Side-chain chemistry at a minibinder interface with a winged helix regulator

The site considered here mixes nonpolar and aromatic surface with charged side chains of both signs. A binder must cover the former without leaving the latter buried and unpaired. The target is a winged helix family transcriptional regulator from Nocardioides, possibly a single domain of it, and the binder is a helical miniprotein of 71 residues. All structures and changes in binding described below are predictions of a computational model, not experimental observations.

Target sequence: MLAVQDVRLDPGSRRVWRGETEIRLSRKEFQLLHALMVRPGDIVTRGELMADVWQTSFYTNSKTIDVHLGWLRRKLGDDPRSPTLITTHRGRGLRFEASADTVAS

Starting binder: PSEDPLVFYLSEYAKTDSPRMKEIYEREARFHASLFMIPDLKFMAEIFEFQGDEESLRMAKLLKKLIREAQ

Structure prediction before any mutation:
């Protein structure tokens, strides 16, 4: 069980909660969230996300990360204009914040 | 359906300067967009607009055109 802020993720059951509410995610949304939550406070590069979550295929493009992040944020209630869970660091990657109070970007 | 082919063709359309390749990528993007409900396509366009870089804005512009054609 991973737990960061009020988000809990169980890799074994592929279940996710925000507070007491279970959040239903697609496989890619879950894998994206999991990849970020194993390294809270660390930037995960777009290249690492493509390698870890997306397999190489004819249609692979890092812009797909943005689409899945958008879906994930909406389901978690994480406002992209003022995020407290997942921050985007242009030119570097994505970070699941260890604390809502440390969000700077 | 996976969003990955749609995202790929929108991105390739946004990156090429070839009018011929733009026509091909737009046709492919139209087919793949047809596999999604309009509200989902609209949300994807909002995601690309939020990114704000030139490629994403071009992707959003084409996607909005495809949405208008489908309505």
């Amino acid at each position: 069980m991973l737990a960061v802020q009020d988000v809990r993720l169980d890799p074994g059951s592929r279940r996710v909660w925000r507070g007491e509410t279970e959040i239903r995610l697609s496989r890619k949304e879950f894998q994206l969230l999991h990849a970020l939550m194993v390294r809270p406070g660390d930037i995960v590069t777009r290249g690492e996300l493509m390698a870890d979550v997306w397999q190489t295929s004819f249609y692979t493009n890092s812009k797909t990360i943005d689409v899945h992040l958008g879906w994930l944020r909406r389901k978690l209630g994480d406002d992209p204009r003022s995020p407290t869970l997942i921050t985007t660091h242009r030119g570097r990657g994505l970070r699941f914040e260890a604390s809502a109070d440390t969000v700077a970007s | 359906p996976s969003e990955d082919p749609l995202v790929f063709y929108l991105s390739e359309y946004a990156k090429t300067d070839s009018p011929r390749m733009k026509e091909i990528y737009e046709r492919e993007a139209r087919f793949h967009a047809s596999l999604f409900m309009i509200p989902d396509l609209k949300f994807m366009a909002e995601i690309f607009e939020f990114q704000g870089d030139e490629e994403s804005l071009r992707m959003a512009k084409l996607l909005k055109k495809l949405i208008r054609e489908a309505q």

In the starting complex, helix 1 of the binder lies against the target's F58, Y59 and N61 and reaches W54, T64 and W71. Binder helix 3 covers the target helix bearing D66, V67, G70, W71 and R74, and extends to the target's loop residues P80, R81 and R90. The following loop and helix 4 of the binder surround the target's K63. Mutations always refer to the binder, and each mutant is compared with the parent sequence, meaning the best design up to that point.

For S2P+E28K, the prediction is enhanced binding. Neither position, in helix 1 and helix 2 respectively, makes steady contact with the target before or after mutation. New packing appears nearby, with the binder's P1, E3 and D4 meeting the target's K28, H68 and T64, respectively. Proline may restrain the start of helix 1, but the two mutations arrive together and neither can be credited alone. Both enter the parent sequence.

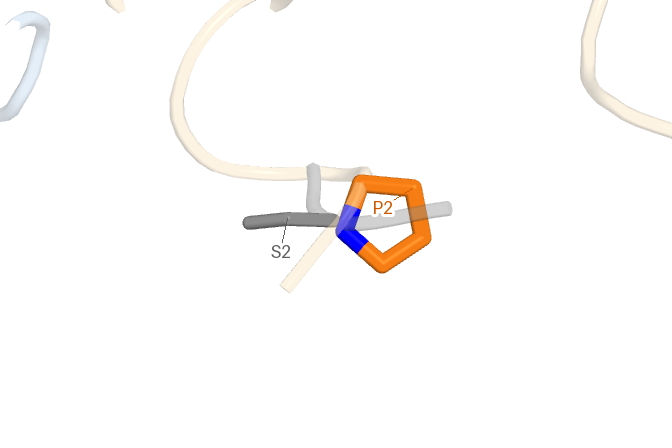
The site of S2P, with no target residue close enough to be drawn; in the close-ups, the old side chain is gray, the new one orange and target residues blue. The close-ups each come from a single predicted structure, whose polar contacts are dashed; the discussion ignores those that don't recur across predictions.

Should D40T be made, recognition of the target is predicted to deteriorate sharply. D40, in helix 3, packs against the target's W71, whereas threonine only grazes the ring. The binder's P1 also loses the target's K28, and its E3 no longer packs against V67 and H68. The branched side chain may fit poorly here and unsettle the neighbouring end of helix 1. D40 is retained.

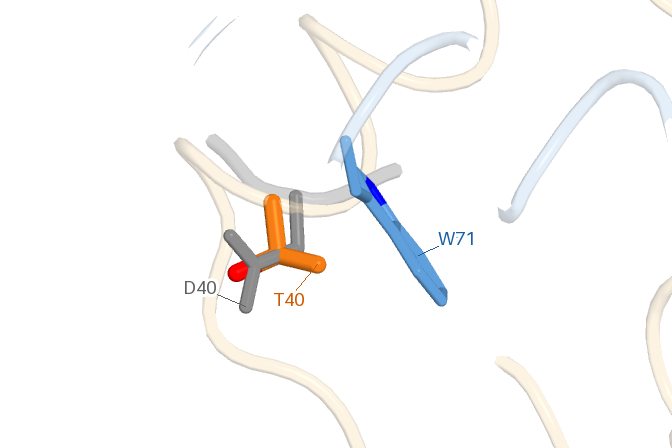
D40T beside the target's W71.

The predicted effect of S56D, judged against the parent sequence, is an improvement. S56, in helix 4, forms a hydrogen bond with the target's K63. Aspartate both packs against that lysine and forms a salt bridge with it. The new carboxylate also lies close to the target's D66, but the attraction to lysine apparently outweighs this repulsion. S56D is carried forward.

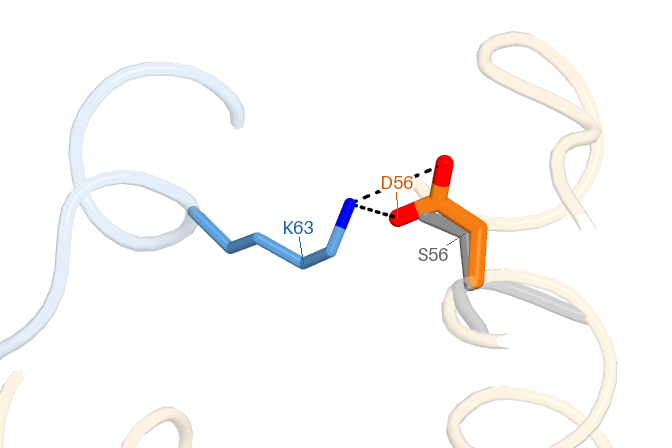
S56D beside the target's K63.

S11A can be called neutral for predicted binding. The serine, in helix 1, is hydrogen bonded to the target's N61, while alanine has no hydroxyl and scarcely reaches it. The bond seems to contribute little, perhaps because water can satisfy the same polar groups. The parent sequence keeps S11.

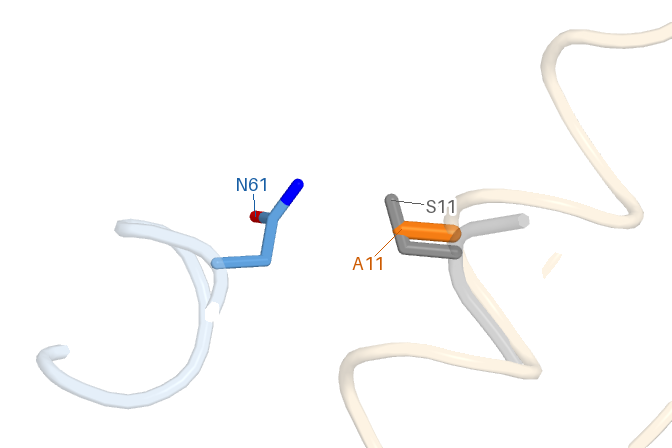
S11A beside the target's N61.

With E55R, predicted binding weakens greatly. E55, in helix 4, packs against the target's K63, and arginine places a positive charge next to that lysine. Contacts also shift along binder helix 1, where P5 and F8 gain packing on the target's Y59 and F58, and E3 trades its hydrogen bond to W71 for one to H68. Repulsion is the simplest explanation for the loss, and it agrees with the benefit of adding an acid at position 56. The mutation is discarded.

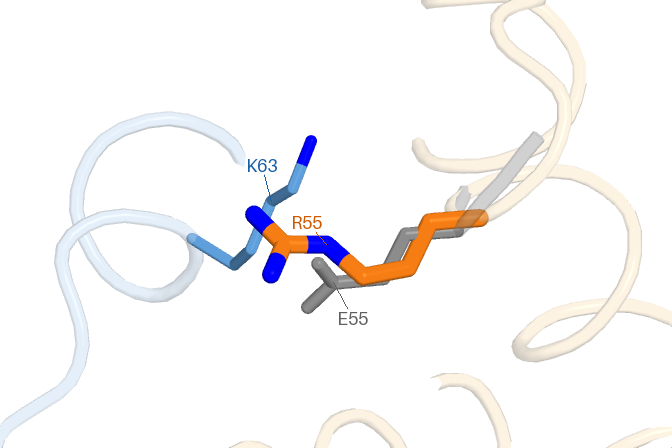
E55R beside the target's K63.

The I47T mutant is expected to bind far less strongly than the parent sequence. I47, in helix 3, spans the target's D66, V67 and G70, but threonine keeps only the contact with D66. Since glycine has no side chain, G70 leaves room on the target helix for a hydrophobic group to settle beside V67. Threonine, though branched like isoleucine, is probably too small and polar to fill that space. I47 stays.

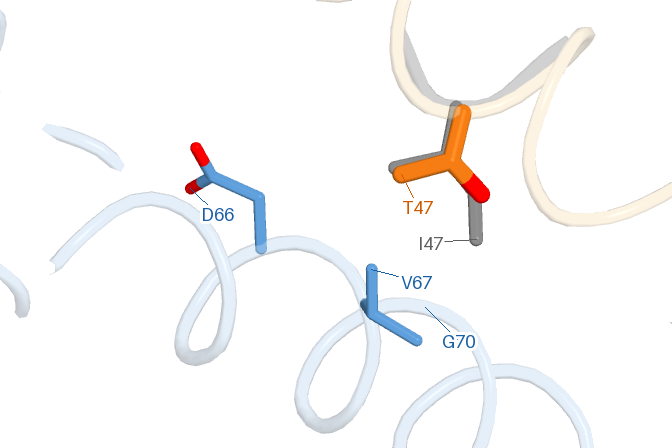
I47T with the target's D66, V67 and G70.

For I47K, the prediction is much reduced binding. The model finds no reliable arrangement of the complex, so there are no new contacts to compare with the packing of isoleucine on the target's D66, V67 and G70. Lysine might in principle pair with D66, but the result suggests that this position needs nonpolar packing more than a complementary charge. The parent sequence is unchanged.

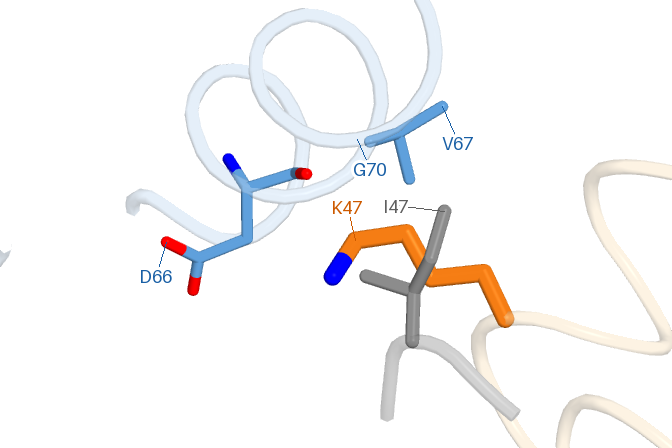
I47K with the target's D66, V67 and G70.

Should S11T be made, recognition of the target is expected to remain about the same. Threonine preserves the hydrogen bond from serine to the target's N61 and adds packing on N61 and K63, while the binder's E55 loses its packing on K63. Taken with S11A, this suggests that position 11 tolerates small side chains with or without a hydroxyl. Serine is kept.

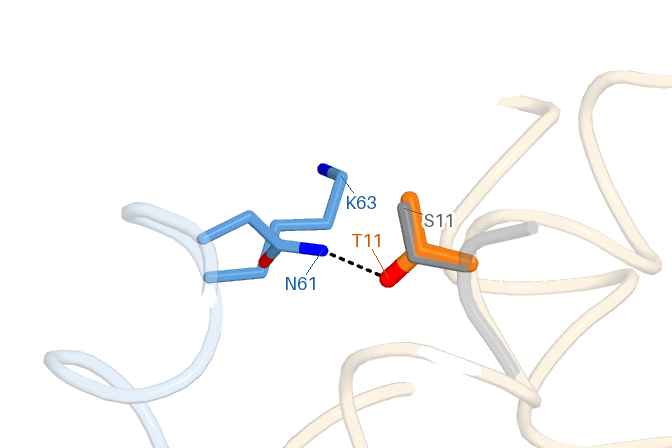
S11T with the target's N61 and K63.

The effect of F48Y+D53S on predicted binding is a reduction. F48, in helix 3, packs against the target's V67. Tyrosine keeps this contact, adds packing on K63 and D66, and forms a hydrogen bond to the backbone of K63. In the adjoining binder loop, however, D53 gives up its salt bridge with K63 for a serine that only brushes K63 and R90. The lost charge pair is a plausible cause, although a cost from the tyrosine cannot be excluded. Neither mutation is adopted.

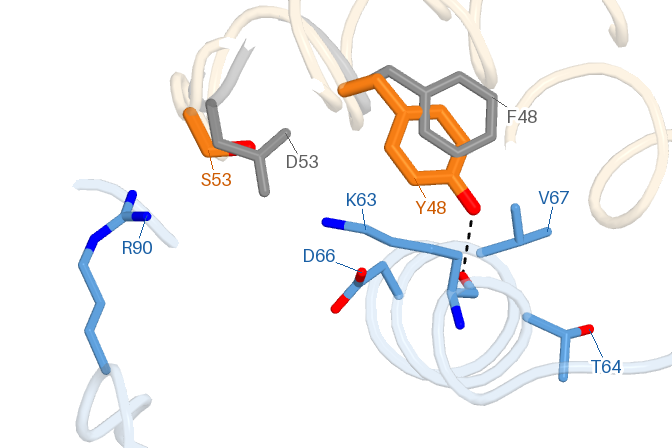
F48Y+D53S with the target's K63, T64, D66, V67 and R90.

D4G counts as a loss for predicted binding. In the parent sequence, this helix 1 aspartate forms hydrogen bonds with the target's W54, T64 and H68 and packs against T60 and T64. Glycine retains none of these and makes only marginal contact with the target's Y59. The binder's E3 gains hydrogen bonds to T64 and H68, but apparently cannot compensate. Glycine may also loosen the helix, and it is not carried forward.

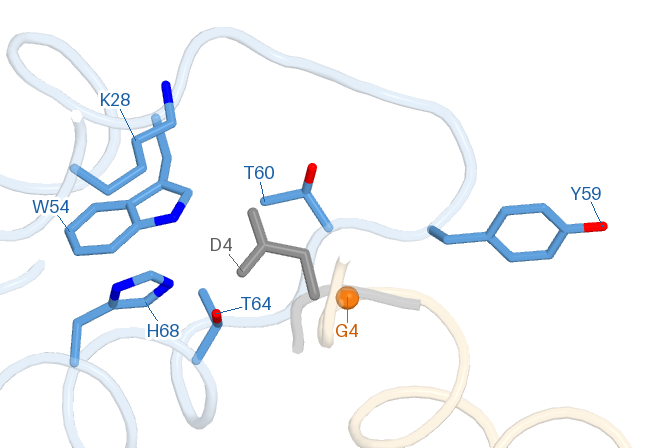
D4G with the target's K28, W54, Y59, T60, T64 and H68.

With D4E, predicted binding improves. Of the contacts made by aspartate, glutamate keeps only the hydrogen bond to the target's W54. The binder's E3 gains a hydrogen bond to H68 and loses its packing on V67, while the binder's P1 leaves the target's K28 and H68. These shifts also occur with D4G, so the contacts alone do not explain the gain. One reading of both mutants is that the bond to W54 matters, and that glutamate supplies it while favoring a helix more than aspartate does. D4E joins the parent sequence.

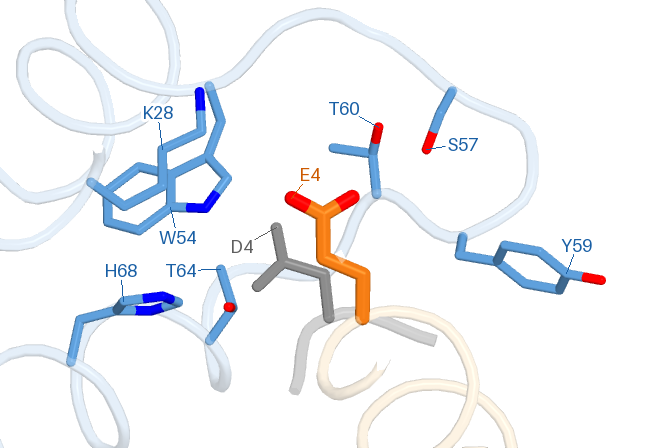
D4E with the target's K28, W54, S57, Y59, T60, T64 and H68.

The F8Y+M59W mutant is predicted to bind much more weakly than the parent sequence. F8, in helix 1, packs against the target's Y59, and tyrosine extends this contact to F58. In binder helix 4, tryptophan packs against the target's K63 as methionine does. Elsewhere, the binder's I47 loses its packing on the target's D66, and the binder's D56 is no longer close to that residue. The larger side chains may displace the binder, but the contacts neither explain so large a loss nor assign it to one mutation. Both are set aside.

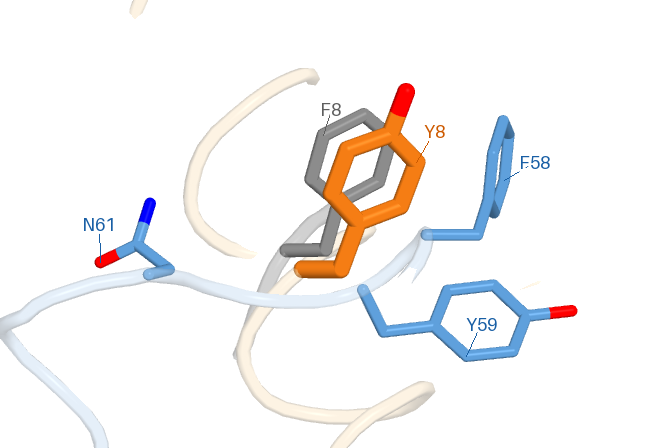
F8Y with the target's F58, Y59 and N61.

For I47D, the prediction is a large drop in binding. Where isoleucine packs against the target's D66, V67 and G70, aspartate hardly meets them, and the binder's Q51 loses its hydrogen bond to D66. Repulsion from D66 may contribute. Since threonine and lysine also fare badly, however, the common cause is more probably the loss of a well-fitted hydrophobic side chain. I47 is again retained.

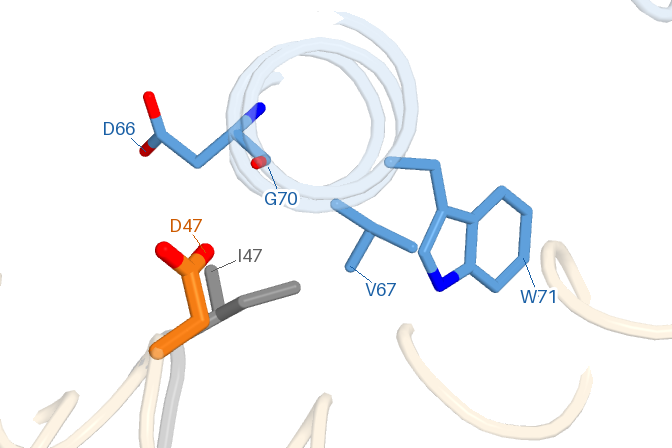
I47D with the target's D66, V67, G70 and W71.

Should E3Y be made, recognition of the target is predicted to deteriorate. E3, in helix 1, packs against the target's H68 and W71 and forms a hydrogen bond with H68. Tyrosine packs against both, adds V67, and bonds to W71 instead. The binder's E4 and D40 gain packing on the target's W54 and W71, but its M44 and F50 lose their contacts with W71 and R81. The ring may thus win local contact at the expense of the fit of helix 3. E3 remains.

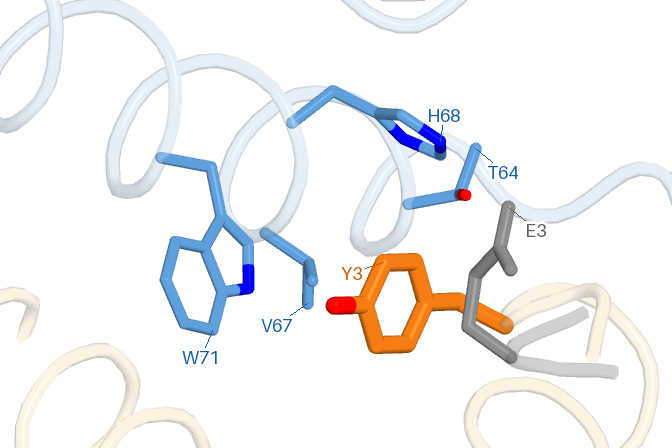
E3Y with the target's T64, V67, H68 and W71.

The predicted effect of F43W, relative to the parent sequence, is a severe reduction in binding. F43, in helix 3, packs against the target's G70, W71 and R74. Tryptophan still meets W71 and R74 but loses G70. The indole is presumably too large to lie as close to the target helix as a phenyl ring does, so aromatic character alone seems insufficient. F43 is kept.

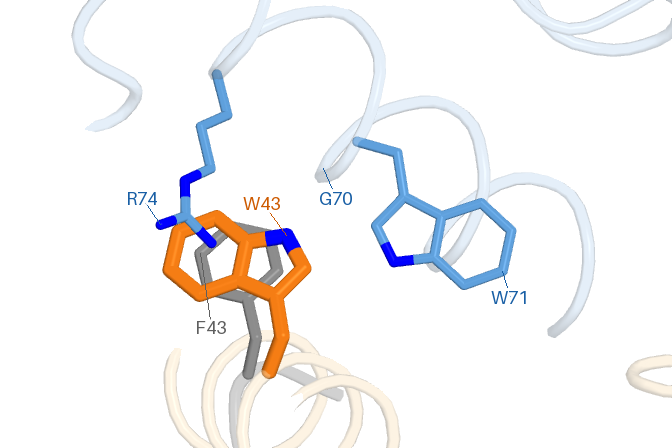
F43W with the target's G70, W71 and R74.

F8R+E55M ranks as a heavy loss for predicted binding. Arginine gives up the packing of F8 on the target's Y59 and only skims N61. Methionine, unlike E55, makes no steady contact with the target's K63 or any other target residue, and the binder's Q51 loses its hydrogen bond to D66. Either the missing aromatic contact or the missing acid beside K63 could be responsible. Neither mutation is carried forward.

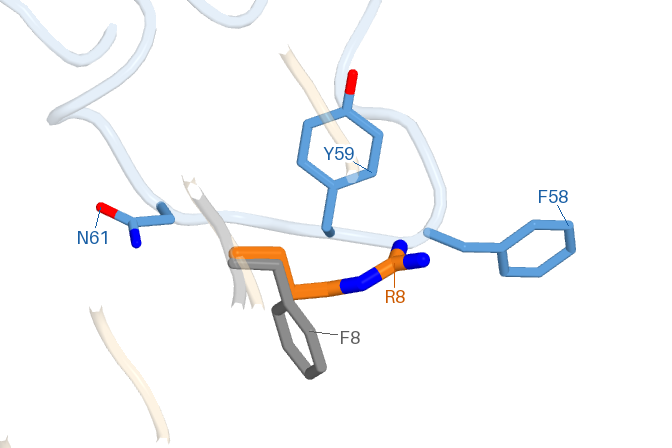
F8R with the target's F58, Y59 and N61.

With F50Q+M59Q, predicted binding falls steeply. In the parent sequence, F50 of helix 3 packs against the target's P80 and R81, and M59 of helix 4 against the target's K63. The mutant yields no trustworthy model of the complex, so its contacts are unknown. Replacing nonpolar side chains with amides could weaken the interface or the binder's own fold, and the individual effects cannot be separated. The parent sequence stands.

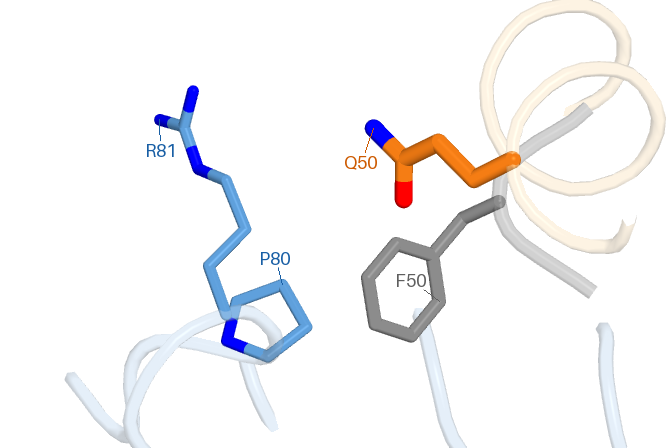
F50Q with the target's P80 and R81.

The best design overall carries S2P+D4E+E28K+S56D. It is predicted to bind far better than the starting sequence, and its interface is modelled with confidence.

Final binder: PPEEPLVFYLSEYAKTDSPRMKEIYERKARFHASLFMIPDLKFMAEIFEFQGDEEDLRMAKLLKKLIREAQ

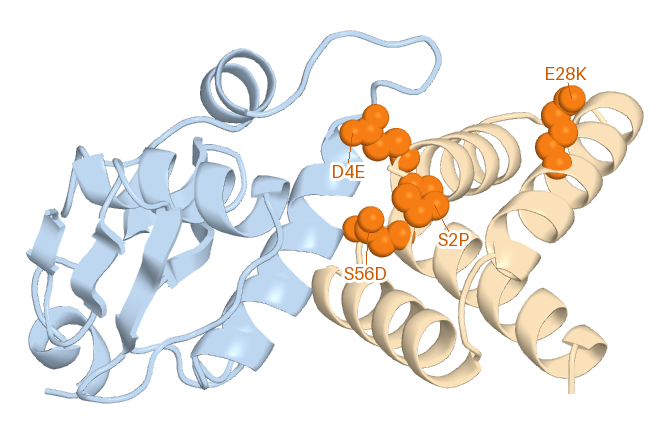
The final complex, with the target in pale blue, the binder in pale orange and the side chains that differ from the start as orange spheres.

The predictions favor a closely fitted hydrophobic patch on binder helix 3, with isoleucine at position 47 over the target's V67 and G70 and phenylalanine at position 43 against G70, W71 and R74. Polar or charged residues at 47, tryptophan at 43 and threonine in place of D40 are all strongly disfavored. Around the target's K63, they favor acidic side chains, with aspartate at binder position 56, glutamate rather than arginine at 55 and, less certainly, aspartate at 53.

In binder helix 1, the predictions favor glutamate at positions 3 and 4, for hydrogen bonds to the target's H68 and W54, and disfavor tyrosine at 3 and glycine at 4. Position 11 accepts serine, alanine or threonine. The binder's P2 and K28 are supported only as a pair, and its F8, F48, F50 and M59 are best left in place, although each is changed only alongside another mutation. Throughout, the model appears to reward the fit and charge of a side chain more than added bulk or additional contacts.